# Mutating a nanobody against an archaeal ArnR1-like winged helix-turn-helix protein

The surface this nanobody covers is largely helical. It takes in a basic face of the target's first helix, a hydrophobic patch around a proline and a histidine, and a short polar stretch just beyond. The target is an ArnR1-like winged helix-turn-helix domain-containing protein from Archaea.

Target sequence: MDLEKAIMKRFLRKLINLNIWGGRHTELKNLQKALPSHLRGTKDAKKAVKSLINKGFLNIKPSTGEKHVSLNSHKKQEIYNFLEGK

Starting nanobody: QVQLQESGGGLVQAGGSLRLSCTTSGFTSSIEFVSWFRQAPGEEREFVGAIGRIGGSTDYADSVKGRFTISRDNAKNTFYLQMNSLKTEDTAVYYCAALLPDSRDIDPSDYYWGQGTQVTVSS

Folding the sequences together gives this model.
């Protein structure tokens, strides 16, 4: 899905640029800042997060009232392959 | 660098329909998605909807859901905004805009904009 995939790539690039892997994490809300404000919270933005979790690229850590995310360091090559546009 | 040009604007009666076109050129393979915006006089530019470069899933502002449809011509670098059940509050200049990947030197919100096309909905 083209729009969802574009959003997924923006989320992955954001986390890579922030070096958020494994035990390092950031709030899920901060991930939305990879998108223009009008696309935050849209159905494709929500689907993109769910797809990244389902692919194993994104770890979710629950916390009081806010979820935290990090890139799965065990999927690093797969994440980079995905970003290369395949 | 991407260039965008809107066309198809005009005067239409409330309840009518109009289809806008957005023709893209230059580095178009780098586009991630295309968005439509509109701006009424004295107001801020308002998001209308978005579609991926190759088509597929779309997202819309609540004010136009069910009435407007964004699509893409698979064989051309052209995107469409089909506007049905038009209301006088839909009167605005309509813009298409392209967003490229946010790597390195590109601002994540820095769209390449068309020049706009006027849509006027009369009662």
């Amino acid at each position: 899905m083209d729009l969802e995939k574009a959003i997924m790539k923006r989320f992955l690039r954001k986390l890579i640029n922030l070096n958020i892997w494994g035990g390092r994490h950031t709030e899920l809300k901060n991930l939305q800042k990879a998108l223009p404000s009008h696309l935050r919270g849209t159905k494709d933005a929500k689907k993109a997060v769910k797809s990244l979790i389902n692919k194993g690229f994104l770890n979710i850590k629950p916390s009081t009232g806010e979820k935290h995310v990090s890139l799965n360091s065990h999927k690093k090559q797969e994440i980079y392959n995905f970003l290369e546009g395949k | 660098q991407v260039q965008l040009q809107e066309s198809g604007g005009g005067l239409v009666q409330a309840g009518g329909s109009l289809r806008l076109s957005c023709t893209t050129s230059g580095f178009t393979s780098s586009i991630e998605f295309v968005s439509w915006f509109r701006q009424a006089p004295g107001e801020e530019r308002e998001f209308v909807g978005a579609i991926g470069r190759i088509g597929g899933s779309t997202d819309y502002a609540d004010s136009v859901k069910g009435r407007f449809t964004i699509s893409r011509d698979n064989a051309k670098n052209t995107f469409y905004l089909q506007m049905n059940s038009l209301k006088t509050e839909d009167t605005a200049v309509y813009y298409c805009a392209a967003l490229l990947p946010d790597s390195r030197d590109i601002d994540p919100s820095d769209y390449y904009w068309g020049q706009g096309t006027q849509v006027t909905v009369s009662s």

All structures and effects here are computed rather than measured, with each effect coming from a comparison of predicted interfaces. Residues are numbered sequentially along each chain, without an antibody scheme.

At the start, binder Glu32 in CDR1 and Asp102 in CDR3 form salt bridges with target Arg10 and Arg13. Binder Phe33, Phe37, Phe47 and Tyr111 together cover target Pro36, His38 and Leu39, while CDR2 hydrogen bonds to target Lys43 and Asp44. Each mutant is made from, and compared with, the best design so far, called the reference.

1. I106P, in CDR3, is predicted to strengthen binding greatly. The isoleucine has no steady contact, whereas the proline rests against target Ala34, Leu35 and Pro36. Nearby, binder Asp102 gains a backbone hydrogen bond to target Arg13, and binder Ser103 meets target Arg13 and Asn17. Proline restricts the backbone, so it may hold CDR3 in a shape that fits. This mutant becomes the reference.

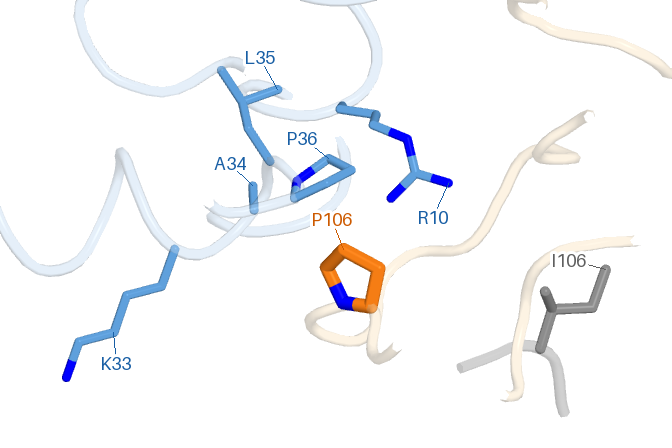
I106P, with the old side chain gray, the new one orange, and target Arg10, Lys33, Ala34, Leu35 and Pro36 blue. Throughout, dashed lines are the polar contacts of just the one model drawn; the discussion ignores those that don't recur across predictions.

2. F33Y, in CDR1, is predicted to be highly damaging. The phenylalanine lies against target Leu3, Pro36 and Leu39, and with tyrosine the nanobody cannot be placed reliably. The added hydroxyl probably finds no partner among these nonpolar side chains.

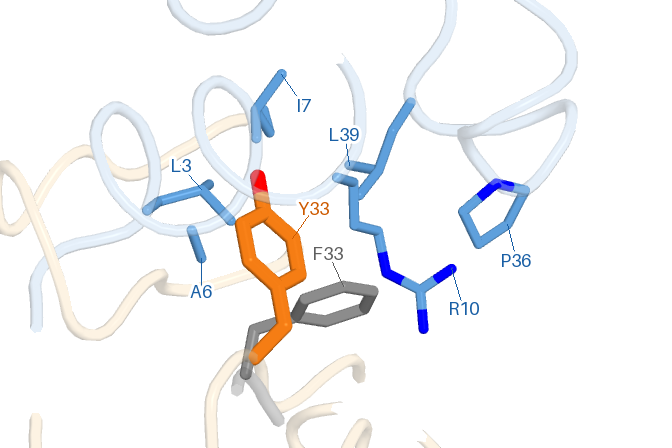
F33Y among target Leu3, Ala6, Ile7, Arg10, Pro36 and Leu39.

3. P101K with P106S is expected to hurt badly. Binder Pro101 only grazes target Arg10 and Arg13, while binder Pro106 covers target Ala34 to Pro36. With both CDR3 prolines replaced, no convincing complex emerges. Losing the Pro106 packing is a plausible cause, but the two mutations cannot be separated here.

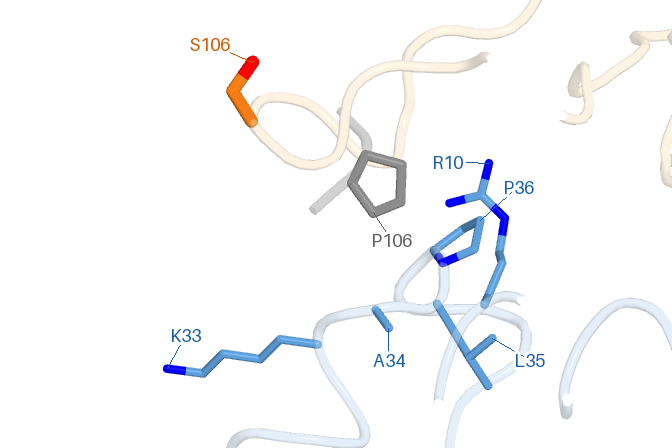
P106S near target Lys33, Ala34, Leu35 and Pro36.

4. E32M, in CDR1, is computed to be strongly unfavorable. The glutamate touches target Met1 and pairs with target Arg10 and Arg13, and the methionine mutant has no dependable binding mode. Methionine offers similar reach without the charge, which suggests that the salt bridges matter.

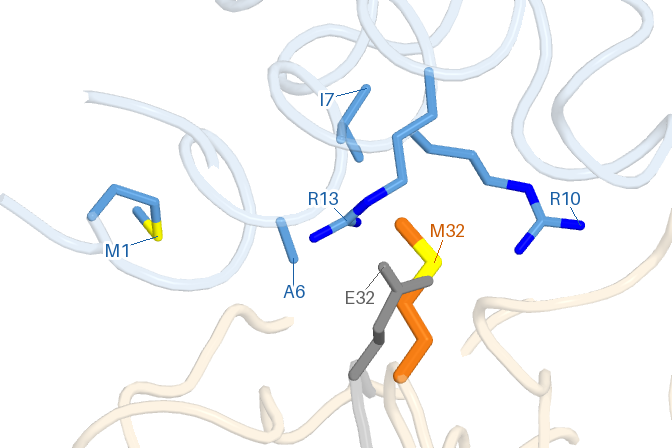
E32M with target Met1, Ala6, Ile7, Arg10 and Arg13.

5. R53M, in CDR2, is predicted to weaken binding sharply. The arginine hardly reaches target Met1, whereas in the mutant both Met53 and binder Ile54 form main-chain hydrogen bonds with it. These apparent gains do not explain the result, and the reference keeps its arginine.

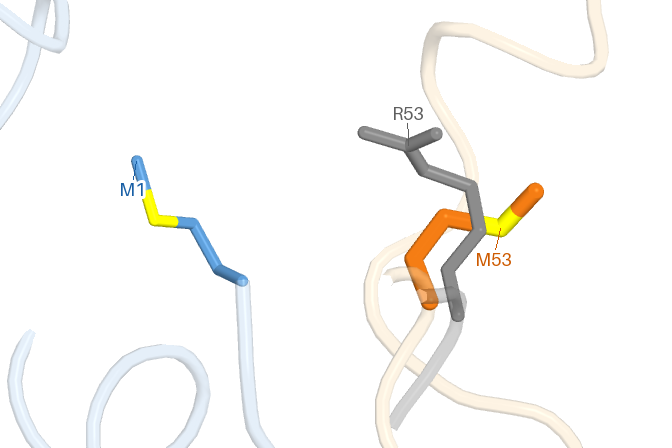
R53M beside target Met1.

6. S57N in CDR2 and P101A in CDR3 are together predicted to be severely deleterious. Binder Ser57 hydrogen bonds to target Asp44, while the asparagine only brushes that residue and the target's N-terminal stretch. Binder Thr58 and Asp59 also lose their bonds to target Lys43. Ala101 gains a backbone hydrogen bond to target Arg13, and binder Ser103 bonds to target Arg10, but such gains apparently fail to offset the disturbance in CDR2.

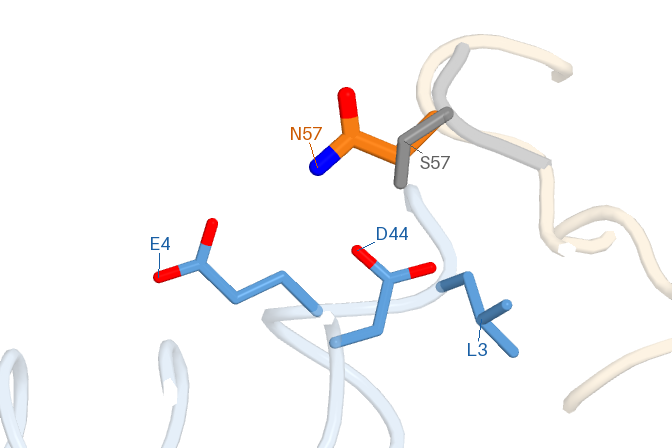
S57N near target Leu3, Glu4 and Asp44.

7. P106V is expected to hurt considerably. The proline's packing against target Ala34, Leu35 and Pro36 gives way to an uncertain placement of the nanobody. Valine is nonpolar and of similar size, so the ring's shape or backbone restraint probably counts for more than hydrophobicity.

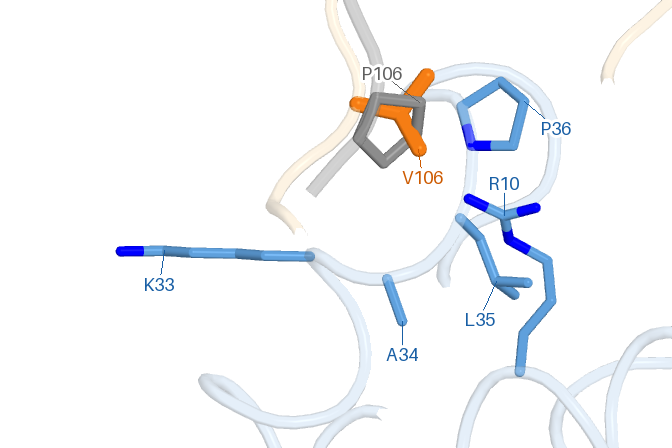
P106V alongside target Lys33, Ala34, Leu35 and Pro36.

8. T58A in CDR2, combined with P108E in CDR3, is predicted to be beneficial. Thr58 makes a backbone hydrogen bond to target Lys43, whereas the alanine here just skims target Asp44. Binder Asp59 gains a hydrogen bond to target Thr42, and binder Ser57 loses its bond to target Asp44. Neither residue at binder position 108 holds a steady contact, though added negative charge could suit this basic target. The contacts give no clear explanation, and both mutations pass into the new reference.

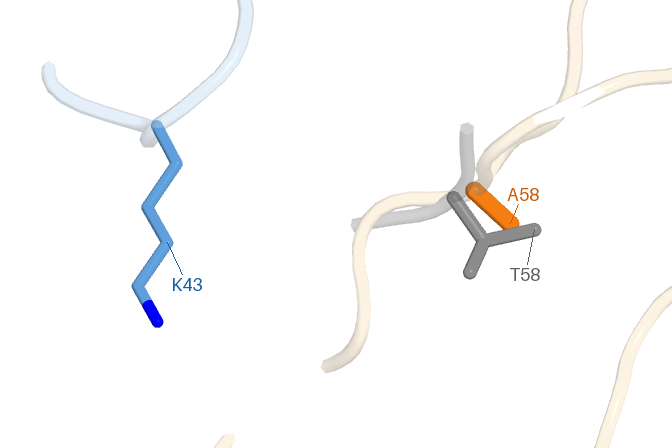
T58A next to target Lys43.

9. P101E is computed to be unfavorable. The proline sits at the edge of target Arg10 and Arg13, but the glutamate pairs with neither and lies against target Met1. Binder Asp102 and Ser103 lose contacts with target Arg13, while Ser103 gains bonds to target Arg10. The proline may help by positioning the residues that follow it.

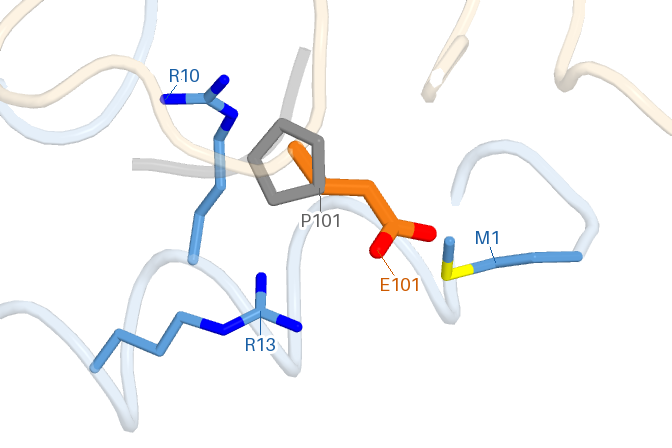
P101E with target Met1, Arg10 and Arg13.

10. D59N, in CDR2, is predicted to be neutral. The aspartate hydrogen bonds to target Thr42 but sits close to the like charge of target Asp44. Asparagine bonds to Asp44 instead and touches target Leu39, which binder Phe47 no longer contacts. Relief of the repulsion may balance the losses, and the reference retains Asp59.

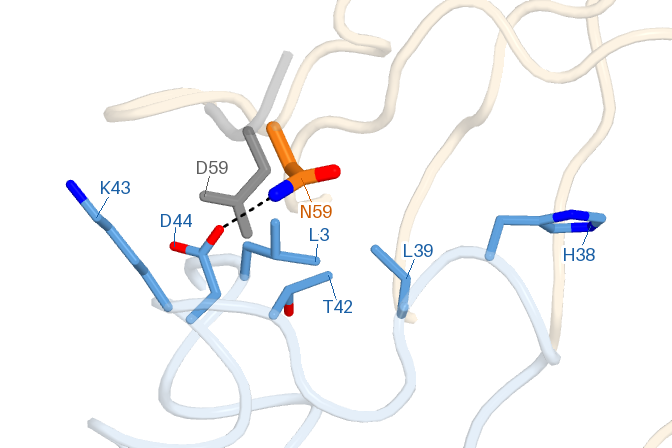
D59N among target Leu3, His38, Leu39, Thr42, Lys43 and Asp44.

11. I54D, also in CDR2, is predicted to be advantageous. Isoleucine simply leans on target Met1. Aspartate keeps that contact and adds two kinds of hydrogen bond to the Met1 backbone, through its own main chain and its side chain. A short acidic group plausibly suits the polar backbone at the target's amino terminus. The mutation is carried forward.

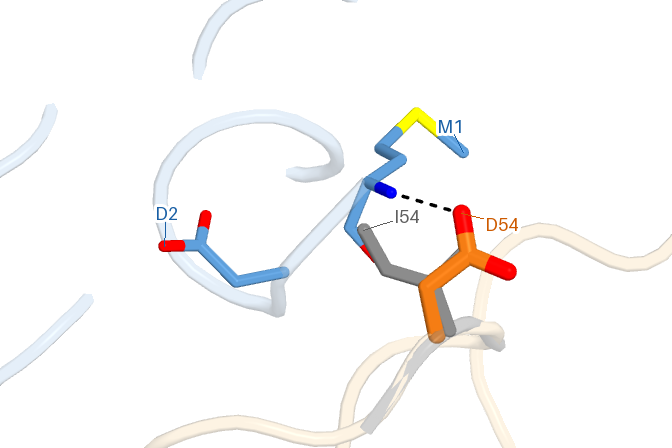
I54D beside target Met1 and Asp2.

12. P106I, which restores the starting residue, is predicted to weaken binding markedly. With the proline gone from target Ala34 to Pro36, the complex is no longer modelled with confidence. The mutations accepted since the first mutant evidently do not make the proline dispensable.

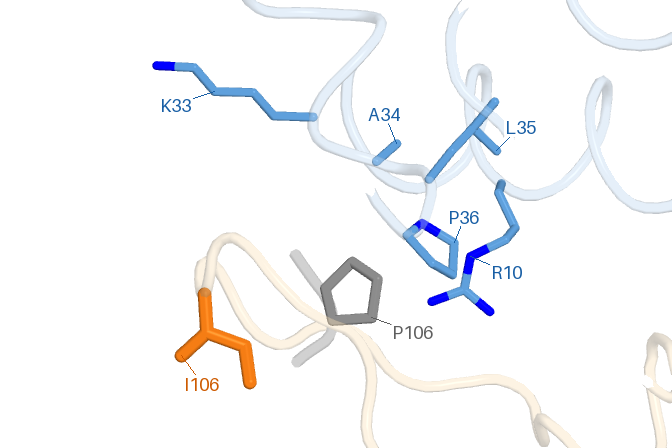
P106I near target Lys33, Ala34, Leu35 and Pro36.

13. R53V in CDR2 with Y111L in CDR3 is predicted to be very damaging. In the current reference, binder Arg53 lies against target Met1 and shares a main-chain hydrogen bond with it, while valine scarcely makes contact. Binder Tyr111 covers target Pro36 and His38 and hydrogen bonds to the histidine, while leucine keeps only the His38 packing. Binder Ser35 picks up a bond to target His38, apparently too little to compensate. Either mutation, or both, could be responsible.

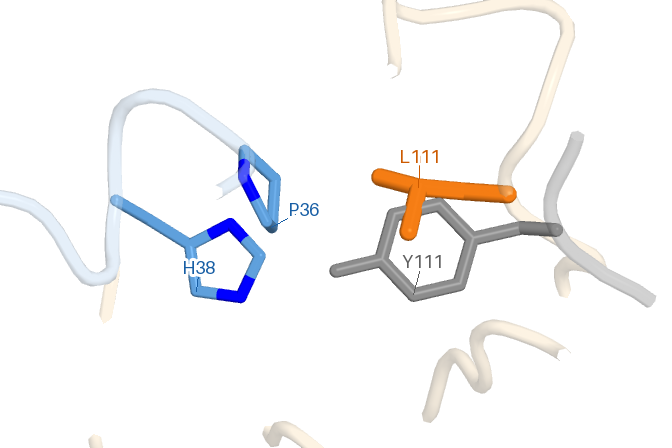
Y111L with target Pro36 and His38.

14. D105Y, in CDR3, is computed to be highly unfavorable. The aspartate forms a salt bridge with target Lys14 and rests on target Lys33, whereas tyrosine makes only glancing contact with Lys14. Binder Asp102 and Ser103 also lose contacts at target Arg13 and Asn17, so the charge pair may anchor this whole stretch of loop.

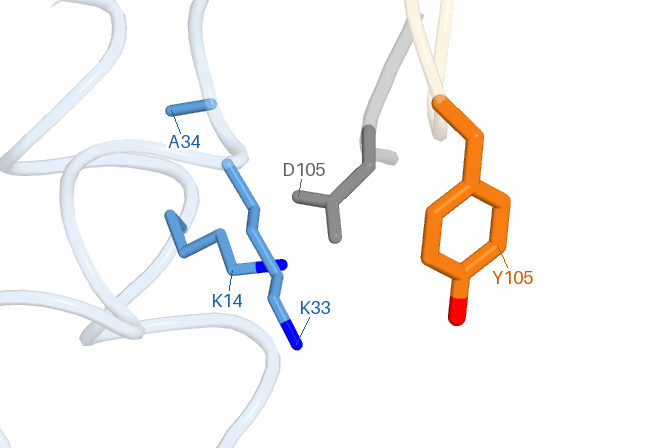
D105Y near target Lys14, Lys33 and Ala34.

15. R53W together with P101E is expected to hurt. Tryptophan gives up the arginine's packing and main-chain bond at target Met1, and Glu101 again settles against Met1 without forming a salt bridge. Binder Leu99 also comes away from target Arg10. Since P101E alone is already computed to be unfavorable, the tryptophan's share is unclear.

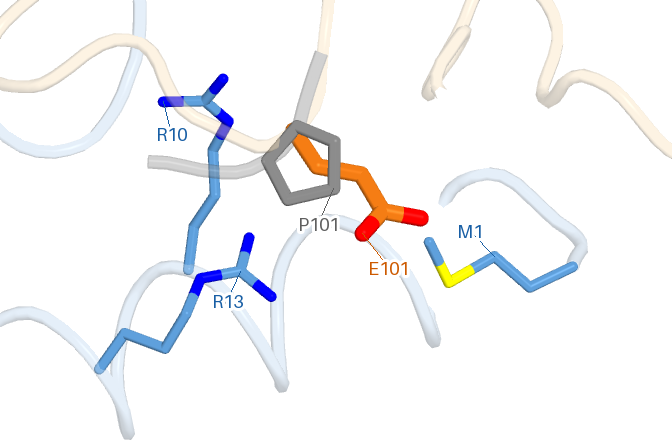
P101E alongside target Met1, Arg10 and Arg13.

16. G55E, in CDR2, is predicted to be strongly deleterious. Glycine is in marginal contact with target Asp2 and Leu3, and glutamate with Asp2 alone. Binder Asp59 loses its bond to target Thr42, but that hardly explains so large an effect. The loop may need glycine's backbone freedom, or another acid may sit poorly near binder Asp54 and target Asp2.

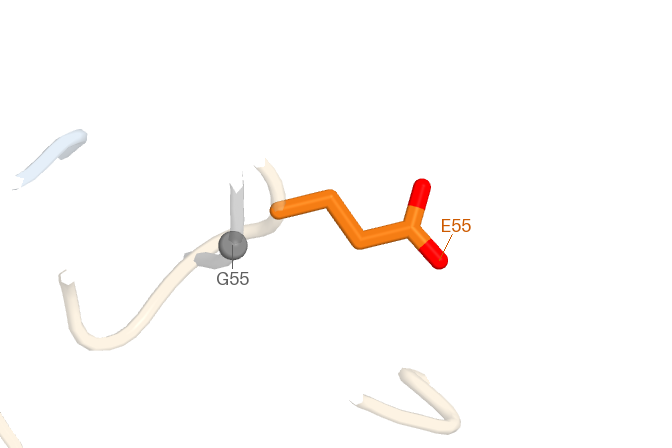
G55E, with no target residue close enough to be drawn.

17. E32W is predicted to weaken binding drastically. The glutamate fits against target Met1, Ala6 and Arg10 and forms salt bridges with Arg10 and Arg13, while the tryptophan mutant finds no trustworthy position on the target. Bulk may contribute, but the similar result with methionine points to the lost charge.

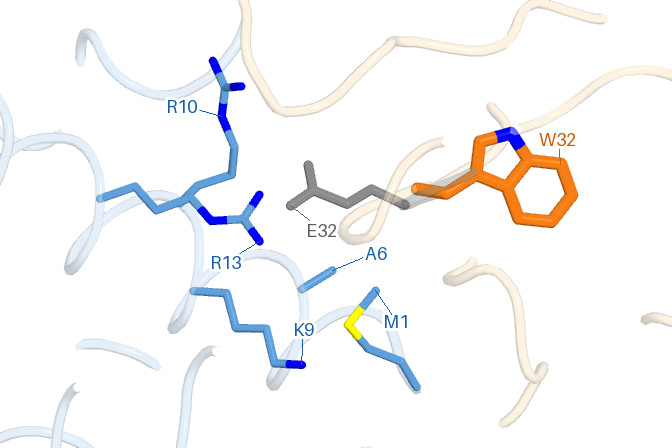
E32W among target Met1, Ala6, Lys9, Arg10 and Arg13.

18. D54Y is computed to be very unfavorable. Tyrosine still touches target Met1 but lacks the aspartate's hydrogen bonds to its backbone. Binder Arg53 loses its main-chain bond there too, and binder Glu32 its Met1 contact. As with isoleucine, packing alone seems a poor substitute, and the larger ring may also displace the target's terminus.

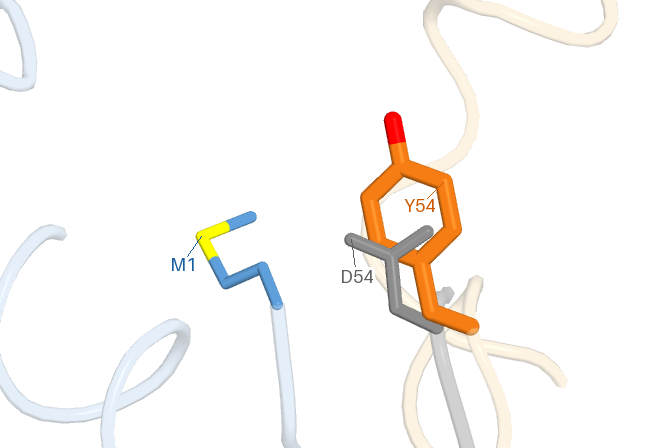
D54Y beside target Met1.

The best design is mutant 11, which carries I54D, T58A, I106P and P108E. It is predicted to bind far better than the starting nanobody, and its interface is modelled with confidence.

Final nanobody: QVQLQESGGGLVQAGGSLRLSCTTSGFTSSIEFVSWFRQAPGEEREFVGAIGRDGGSADYADSVKGRFTISRDNAKNTFYLQMNSLKTEDTAVYYCAALLPDSRDPDESDYYWGQGTQVTVSS

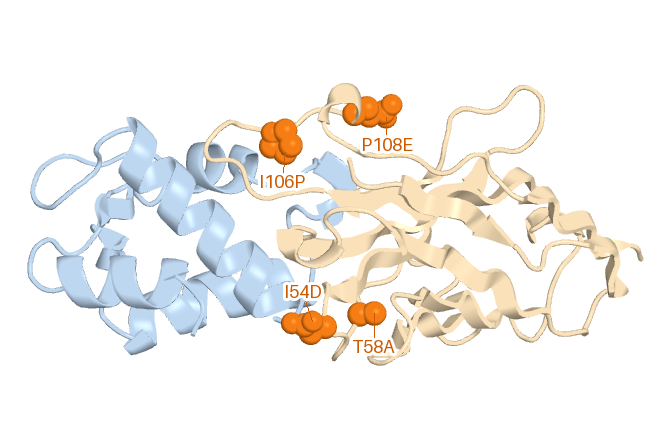
The final complex, with the target pale blue, the binder pale orange, and the side chains that differ from the start as orange spheres.

The predictions favor a binder that places acids precisely against the target's first helix: Glu32 at target Arg10 and Arg13, and Asp105 at target Lys14. They favor proline at binder position 106, against target Ala34 to Pro36, over valine or isoleucine. The patch formed by target Leu3, Pro36 and Leu39 prefers phenylalanine to tyrosine at binder position 33. Binder Phe37, Phe47 and Tyr111 surround target His38, although the phenylalanines are untested and the tyrosine is changed only in a double mutant.

In CDR2, the predictions favor Arg53 and a short, hydrogen-bonding Asp54 at target Met1, followed by Gly55. In the final model, binder residues 57 to 59 hydrogen bond along target Thr42 to Asp44, and position 59 accepts either aspartate or asparagine. The changes to avoid are nonpolar or aromatic replacements for the acids at binder positions 32, 54 and 105, a hydroxyl at 33, and the loss of Arg53 or Pro106. Negative charge also needs a suitable partner: even against this basic target, glutamate at binder position 55 or 101 is expected to hurt.